# Side-chain swaps in an antibody against a Brevundimonas DUF2007 protein

The target, a DUF2007 domain-containing protein from Brevundimonas: MSYLVTYEAGEKDLATCVSDDRAALRLAALFEAQGLTGVIIQDGGTGEVFSPVAFRLRCGQGSQATRGVD

The starting antibody Fv: VH: EVQLVQSGAEVKKPGASVKVSCKASGYDFTSFATHWVRQAPGQGLEWIGYILVSLGRITYRRKFQGRVTMTADTSTSTVYMELSSLRSEDTAVYYCARVFTYSGALGYWGQGTLVTVSS VL: DVQVTQSPSSLSASVGDRVTITCRSSQSSLQSDIKYFFSWYLHKPGKAPQLLIYEASNRASGVPDRFSGSGSGTDFTLTISSLQPEDFATYYCQQSSGLTLTFGQGTKVEIK

Folding the sequences together gives this model.
């Protein structure tokens, strides 16, 4: 599964396909720390768009699910 | 299944406005950019802009800035594109479209709406 | 802004010919992944555009294998290995940058 992380410049985007959700979040955080705006994460299979906040919440829910009552 | 269904053909006079609708079904349209593309007779495909409802994010190609407005109605899963101050060169088929993947490749298209601007 | 220049603007060909259409982007990606930002379309009058190739070289579902895409840097190519009667149409390349899209001006492929 792949994700694309971009920001709202429109002319020269730093956009890299990353292979996992943690890499996507780290890159998004890096862009935000640089003061870049409009940072988004896109799902590689569908093109669905997330804010970094929404994506973090999605990943946190999945993480708790995998920690279930084994 | 993903479907985009557009409103019917329109005939307008110069100086008027037109509002084209695009009803999305089969997916959560608020989390995907809806793109608008037009083709005038004898011309190529021209990107107009997009609306991304979940983030409140709208971008217009600079050429259309000030004449185009995109809106959405989440209760009907419908996106609208309004073009004002119409001229004869705005005569075109207008399409709404959605990406297939994150690559920007438009895999899903509405059927098109012919807008004719004539005196 | 990104500009995409498509060549030729038109060509005449016969059924069975090999057809090659090129696009050049005015702006390369900051990274080596520019191919993920390139796609090709077929467009016939009265029909919506049809996606042929995405990510420079991947055929969309249902697209015949006579269509192939390739490219590197800022130069990208669509090849039709053996032109069929249904392939007479206008072809467009498209580059994306984030959610912003740019189309080439198109190549009309006409029957000779």
């Amino acid at each position: 599964m792949s994700y694309l992380v971009t920001y709202e410049a429109g002319e020269k985007d730093l956009a890299t396909c990353v292979s996992d959700d943690r890499a996507a979040l780290r890159l998004a955080a890096l862009f935000e720390a640089q003061g870049l705006t409009g940072v988004i994460i896109q799902d590689g299979g569908t093109g669905e768009v997330f804010s970094p906040v929404a994506f973090r919440l999605r990943c946190g829910q999945g993480s708790q699910a995998t920690r279930g009552v084994d | 299944e993903v479907q985009l269904v557009q409103s019917g053909a329109e005939v307008k006079k110069p100086g008027a406005s037109v509002k084209v609708s695009c009803k999305a079904s089969g997916y959560d349209f608020t989390s995907f950019a809806t793109h608008w593309v037009r083709q005038a007779p004898g011309q190529g495909l021209e990107w107009i802009g997009y609306i991304l409802v979940s983030l409140g994010r709208i971008t217009y190609r600079r050429k259309f800035q000030g004449r185009v407005t995109m809106t959405a109605d989440t209760s009907t899963s419908t996106v609208y594109m309004e073009l004002s101050s119409l001229r004869s060169e705005d005569t075109a088929v207008y399409y709404c479209a959605r990406v297939f993947t994150y690559s920007g490749a438009l895999g899903y298209w509405g059927q098109g709406t012919l807008v004719t601007v004539s005196s | 802004d990104v500009q995409v220049t498509q060549s030729p603007s038109s060509l005449s060909a016969s059924v069975g010919d090999r057809v090659t259409i090129t696009c050049r982007s005015s702006q390369s990606s900051l990274q080596s992944d520019i191919k993920y930002f390139f796609s090709w379309y077929l467009h016939k009058p009265g029909k919506a555009p049809q996606l042929l190739i995405y990510e420079a070289s991947n055929r969309a579902s249902g697209v015949p294998d006579r269509f192939s895409g390739s490219g590197s840097g800022t130069d990208f190519t669509l090849t039709i290995s053996s032109l069929q009667p249904e392939d007479f149409a206008t072809y467009y390349c498209q580059q994306s940058s984030g959610l912003t899209l740019t189309f080439g001006q198109g190549t009309k492929v006409e029957i000779k």

Antibody residues are marked HC (heavy chain) or LC (light chain), and unmarked residues belong to the target. Numbering runs sequentially along each chain and follows no antibody scheme. All structures and changes in binding were predicted by computation, and none was checked by experiment.

The site covered several target strands and their adjoining loops. In the starting design, HC S31 and HC F32 met the stretch from T46 to V49, while HC L52 and HC L55 rested against V49 and S51. HC R57 reached E8 and G38, and HC Y102 lay across a patch that included L4, C17 and Q42. LC L30, LC F37 and LC L99 touched L14, L4 and I40, respectively.

Each trial was compared with the working design, meaning the best variant up to that point.

## Trial 1: HC R57Y

The HC R57Y swap in CDR-H2 gave a large predicted loss. Arginine had lain against E8 and G38 and hydrogen-bonded to the G38 backbone. The tyrosine variant could not be placed reliably, so its contacts were unknown. A flexible, positive side chain probably suited the acidic neighborhood of E8 better than a neutral ring.

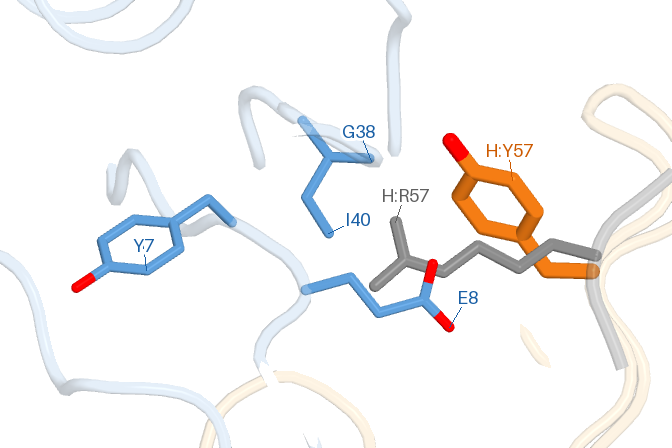
HC R57Y is shown with the old side chain in gray, the new one in orange, and target residues Y7, E8, G38 and I40 in blue. Throughout, dashed lines are the polar contacts of just the one model drawn; the text follows the consensus of the predictions, so the two can differ.

## Trial 2: LC T100R

In CDR-L3, LC T100R brought a predicted gain and entered the working design. Threonine had made no consistent contact with the target. Arginine extended along E11, K12 and D13, forming a hydrogen bond to the E11 backbone and a salt bridge with D13. Its length and charge apparently let it use an acidic patch beyond threonine's reach.

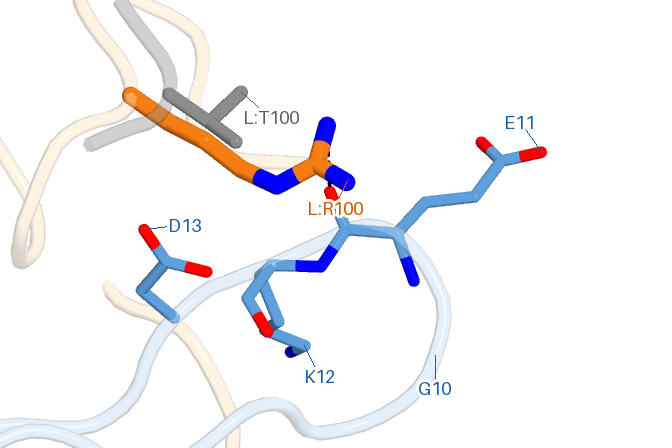
LC T100R is shown beside target residues G10 to D13.

## Trial 3: LC L30D

A predicted loss followed LC L30D in CDR-L1. Although the leucine had touched L14 at the start, it had no persistent target contact in the working design, and neither did aspartate. Elsewhere, HC R98 lost a hydrogen bond to the T46 backbone. These contacts offered no clear explanation, though the leucine may have supported its own loop.

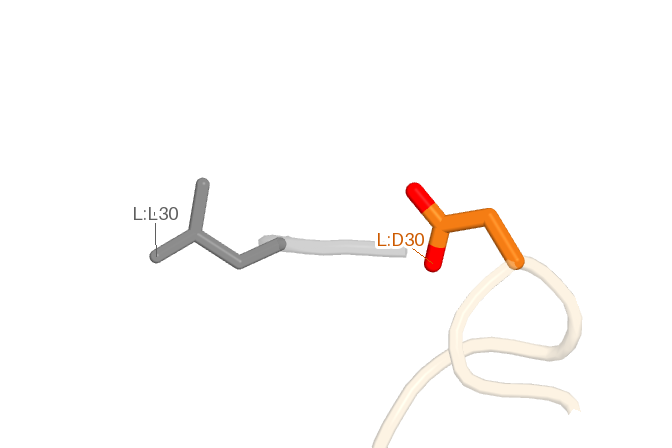
LC L30D is shown with the old binder overlaid on the new pose and no target residue near enough to draw.

## Trial 4: LC R100S

LC R100S caused a large predicted loss. Serine kept neither the D13 salt bridge nor the hydrogen bond to the E11 backbone, and the contact with K12 also disappeared. Like threonine before it, this small polar residue seemed too short to span the gap.

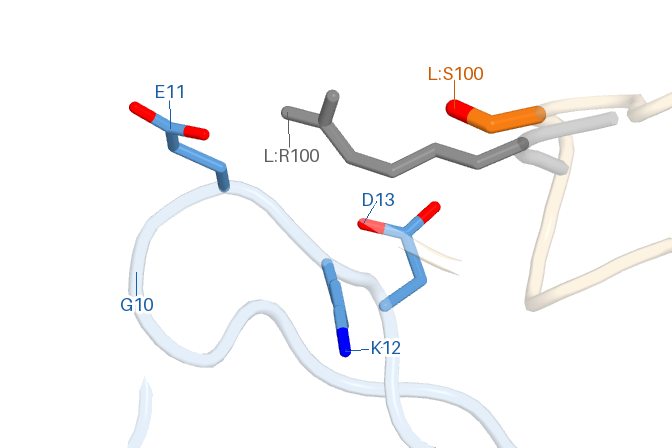
LC R100S appears with target residues E11, K12 and D13.

## Trial 5: HC Y50R

The result of HC Y50R in CDR-H2 was a large predicted loss. Tyrosine had only grazed D13, whereas arginine formed a salt bridge with it. However, HC R57 lost its own bridge to D13 and its packing against E8, and HC S31 lost its hydrogen bond to E48. The new arginine may have competed for a carboxylate that already had positive partners.

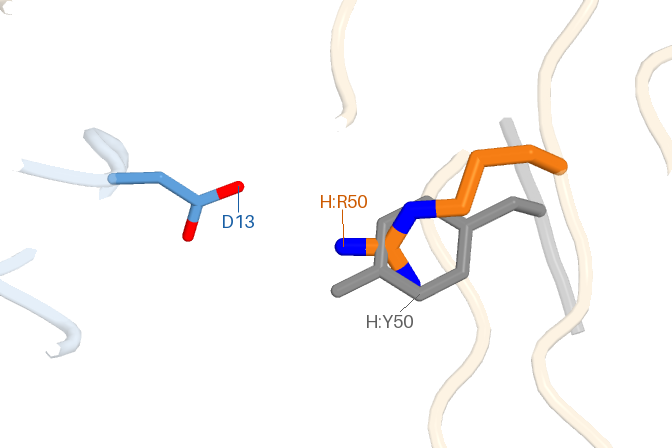
HC Y50R is drawn next to target residue D13.

## Trial 6: LC L30N

LC L30N produced a predicted loss. Neither leucine nor asparagine held a stable contact with the target, so the interface did not explain it. Because both aspartate and neutral asparagine fell short, removal of the hydrophobic side chain was a likelier cause than charge alone.

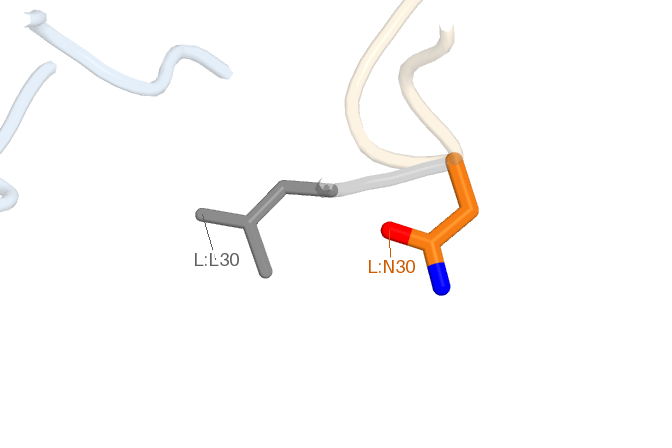
LC L30N appears with the old binder superimposed on the new pose and no target residue within drawing range.

## Trial 7: HC F32S

In CDR-H1, HC F32S led to a predicted loss. Phenylalanine had covered T46, G47 and E48, while serine only brushed G47 and E48. Glycine leaves the backbone accessible to a flat ring, and serine probably offered too little surface to replace that fit.

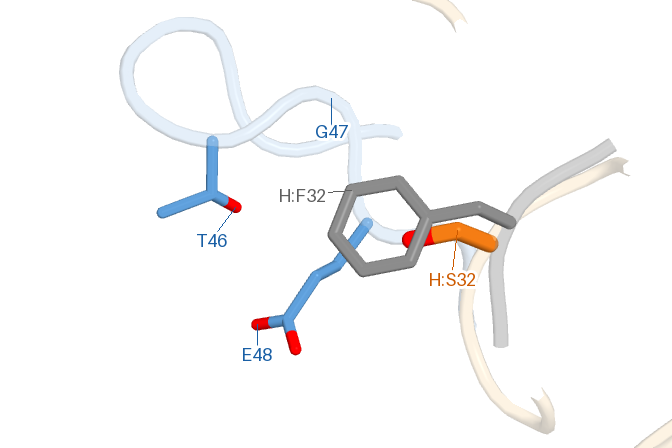
HC F32S is shown with target residues T46, G47 and E48.

## Trial 8: HC T101L

A large predicted loss came with HC T101L in CDR-H3. Threonine had sat lightly against the loop from G44 to G47. Leucine pressed against G45, and neighboring HC Y102 lost contact with C17. The bulkier, nonpolar residue may have fitted this backbone-rich surface poorly and shifted the tyrosine.

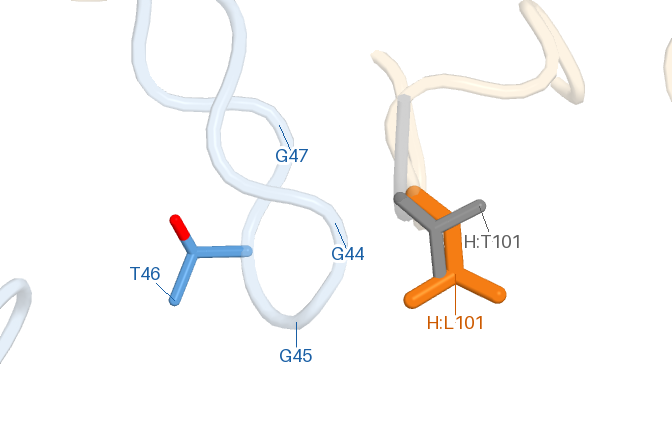
HC T101L is shown by the target stretch from G44 to G47.

## Trial 9: LC F37I

LC F37I in CDR-L1 left predicted binding essentially unchanged, and the working design kept phenylalanine. The ring had rested on L4, whereas isoleucine made no lasting target contact. That particular hydrophobic contact therefore seemed to contribute little.

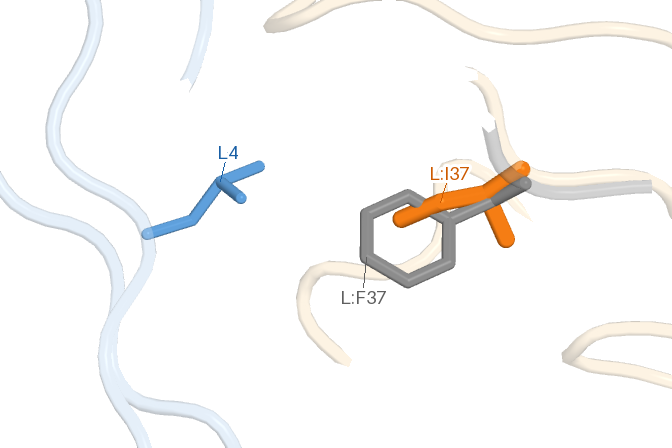
LC F37I appears beside target residue L4.

## Trial 10: LC G98K

With LC G98K in CDR-L3, the outcome was a predicted loss. Glycine had skimmed T6 and D13. Lysine leaned on D13 and hydrogen-bonded to the A9 backbone, but the salt bridges from HC R57 to D13 and from HC R62 to E11 disappeared. Disturbing that network plausibly outweighed the contacts added here and elsewhere.

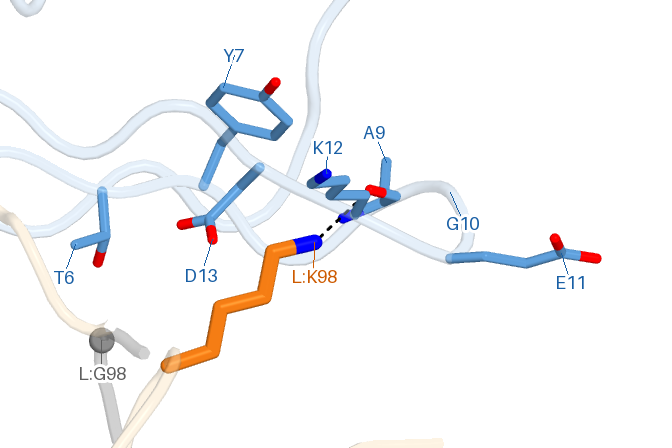
LC G98K is drawn among target residues including T6, A9, E11 and D13.

## Trial 11: HC Y102L

HC Y102L in CDR-H3 resulted in a large predicted loss. Tyrosine had spanned S2, Y3, L4, C17 and the stretch from Q42 to G44. Leucine retained S2 and that stretch but gave up Y3, L4 and C17. The broad ring appeared necessary to cover these neighboring strands together.

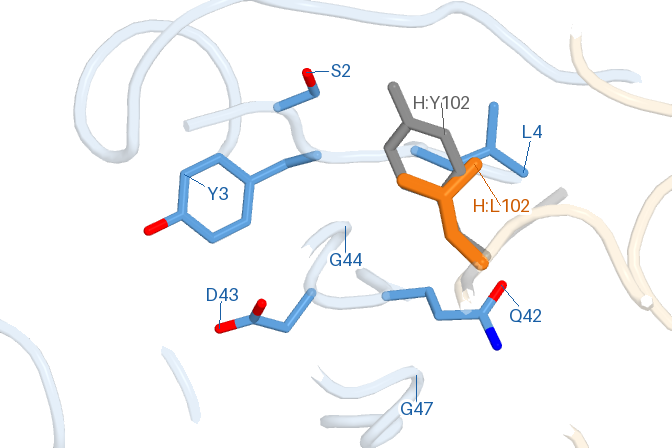
HC Y102L is shown with target residues including S2, Y3, L4 and Q42.

## Trial 12: HC T101G

The HC T101G swap gave a predicted loss. In place of threonine's light touch on the loop, glycine made a main-chain hydrogen bond to the T46 backbone, and HC Y102 gained a hydrogen bond to S2. The added bonds did not account for the result. Glycine may have loosened CDR-H3, making the loop costlier to order on binding.

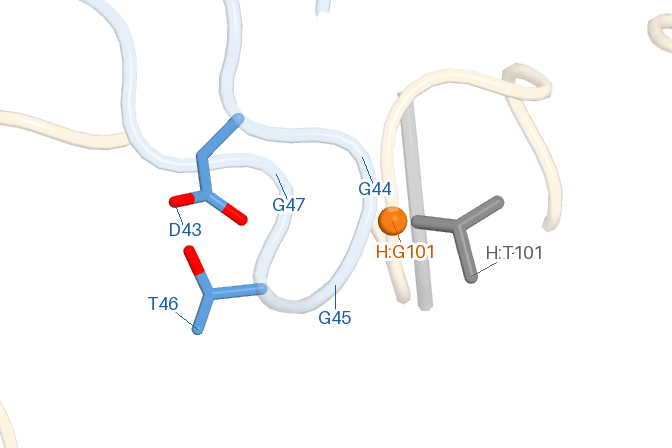
HC T101G appears alongside target residues D43 to G47.

## Trial 13: LC D33N

A predicted gain followed LC D33N in CDR-L1, and the swap joined LC T100R in the working design. Both aspartate and asparagine hydrogen-bonded to T16 through their backbone, while HC R98 lost its bond to T46, so the contacts did not explain the gain. Removing a negative charge while keeping a similar shape may have eased repulsion from the acidic target.

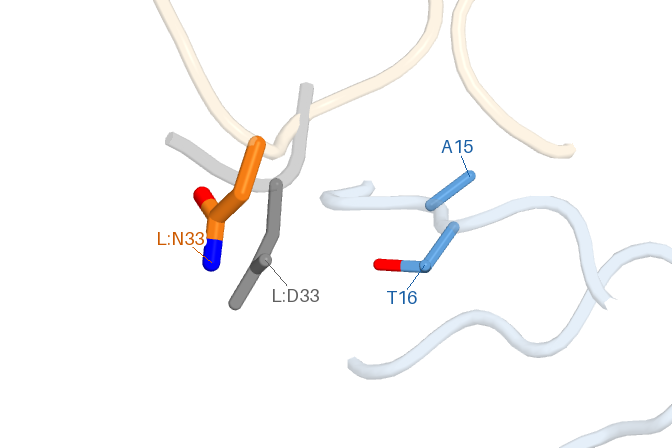
LC D33N is drawn with target residues A15 and T16.

## Trial 14: LC R100Y

LC R100Y led to a predicted loss. Tyrosine preserved the hydrogen bond to the E11 backbone and still lay along E11 and K12, but the packing and salt bridge with D13 were gone. Together with the serine and threonine variants, this suggested that the position benefited from both reach and positive charge.

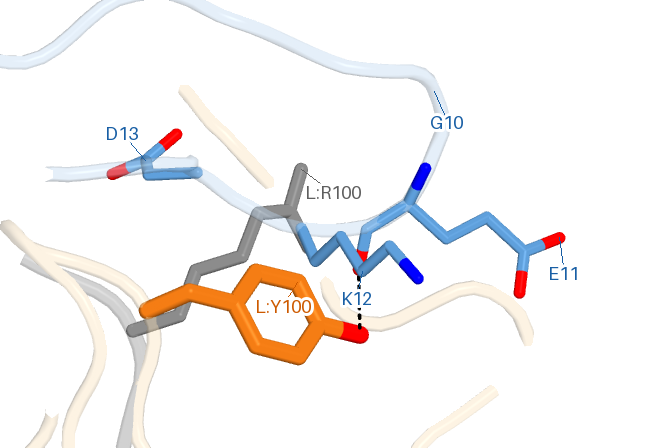
LC R100Y is shown against target residues G10 to D13.

## Trial 15: HC V99H

In CDR-H3, HC V99H caused a large predicted loss. Valine and histidine both contacted G47, and HC Y102 gained a hydrogen bond to S2, so no missing contact explained the outcome. The larger, more polar ring may have been hard to accommodate at the base of the loop.

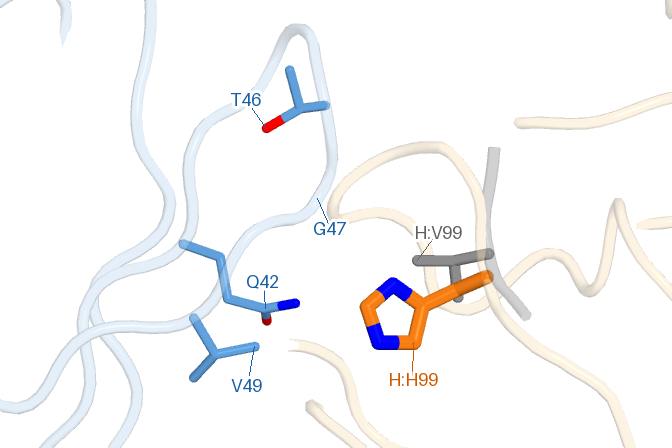
HC V99H appears with target residues Q42, T46, G47 and V49.

## Trial 16: HC T101N

HC T101N yielded a predicted gain and was carried into the working design. Like threonine, asparagine only lightly touched G44 to G47, leaving the cause unresolved. Given the losses with leucine and glycine, a modest polar side chain seemed to suit this position, and asparagine may have favored a better loop conformation.

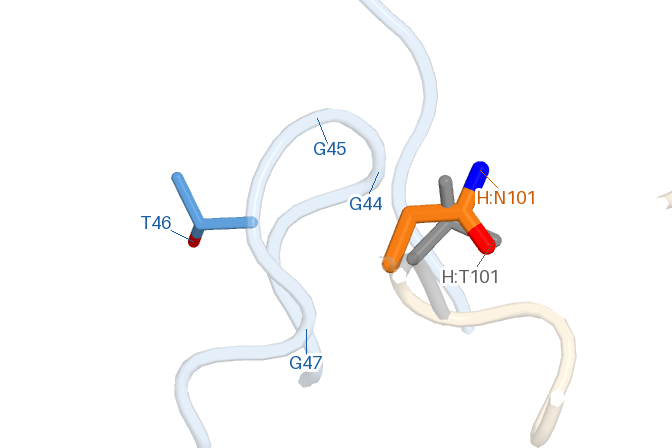
HC T101N is drawn beside target residues G44 to G47.

## Trial 17: LC G98H

For LC G98H, the prediction was a large loss. Glycine had sat close to L4, T6, D13, A15 and Q42 with little direct contact. Histidine pressed on T6 and D13, while LC K35 lost its backbone hydrogen bond with A15, and LC S97 and LC L99 lost hydrogen bonds to D13. As with lysine, a large side chain here seemed to displace its neighbors' interactions.

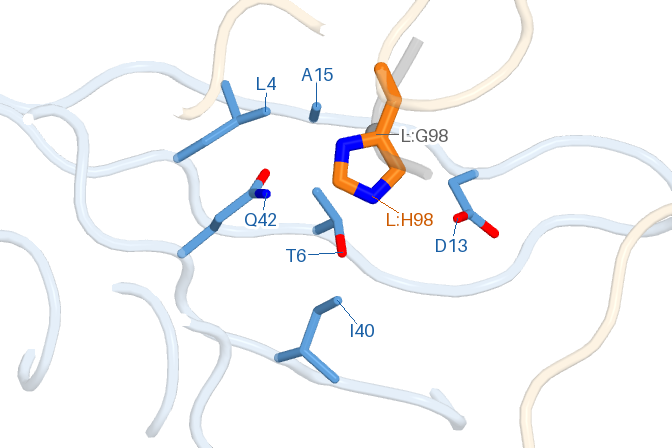
LC G98H is shown among target residues including T6, D13 and A15.

## The final design

The best design overall carried LC T100R + LC D33N + HC T101N. It showed a large predicted gain over the start, and its interface was modelled with confidence.

Its sequences: VH: EVQLVQSGAEVKKPGASVKVSCKASGYDFTSFATHWVRQAPGQGLEWIGYILVSLGRITYRRKFQGRVTMTADTSTSTVYMELSSLRSEDTAVYYCARVFNYSGALGYWGQGTLVTVSS VL: DVQVTQSPSSLSASVGDRVTITCRSSQSSLQSNIKYFFSWYLHKPGKAPQLLIYEASNRASGVPDRFSGSGSGTDFTLTISSLQPEDFATYYCQQSSGLRLTFGQGTKVEIK

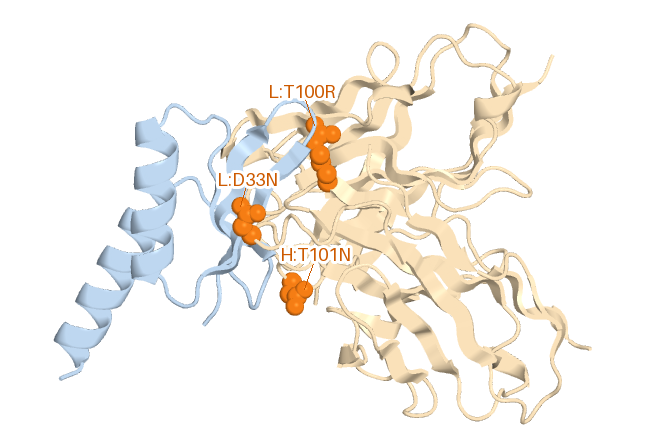
The whole final complex is shown with the target in pale blue, the binder in pale orange, and the side chains that differ from the start as orange spheres.

## What this target wants from a binder

The predictions favored long, positive side chains at specific points around the acidic patch of E8, E11 and D13. In the final model, HC R57 formed salt bridges with E8 and D13, LC R100 with D13, and framework residue HC R62 with E11. They also favored aromatic rings at HC Y102, across the strands, and at HC F32, over T46 to E48. The ring of LC F37 mattered less.

Around these anchors, the predictions preferred a modest polar residue at HC N101, a neutral amide at LC N33, and aliphatic side chains at HC V99 and LC L30. Glycine at LC G98 appeared to leave room for the hydrogen bonds to D13 and A15.

The changes to avoid were shrinking the anchors, exchanging the arginines at HC 57 and LC 100 for neutral residues, placing leucine or glycine at HC 101, adding bulk at LC 98, and crowding D13 with further positive charge. Where a new contact came at the expense of the existing network around D13, the predictions favored leaving that network intact.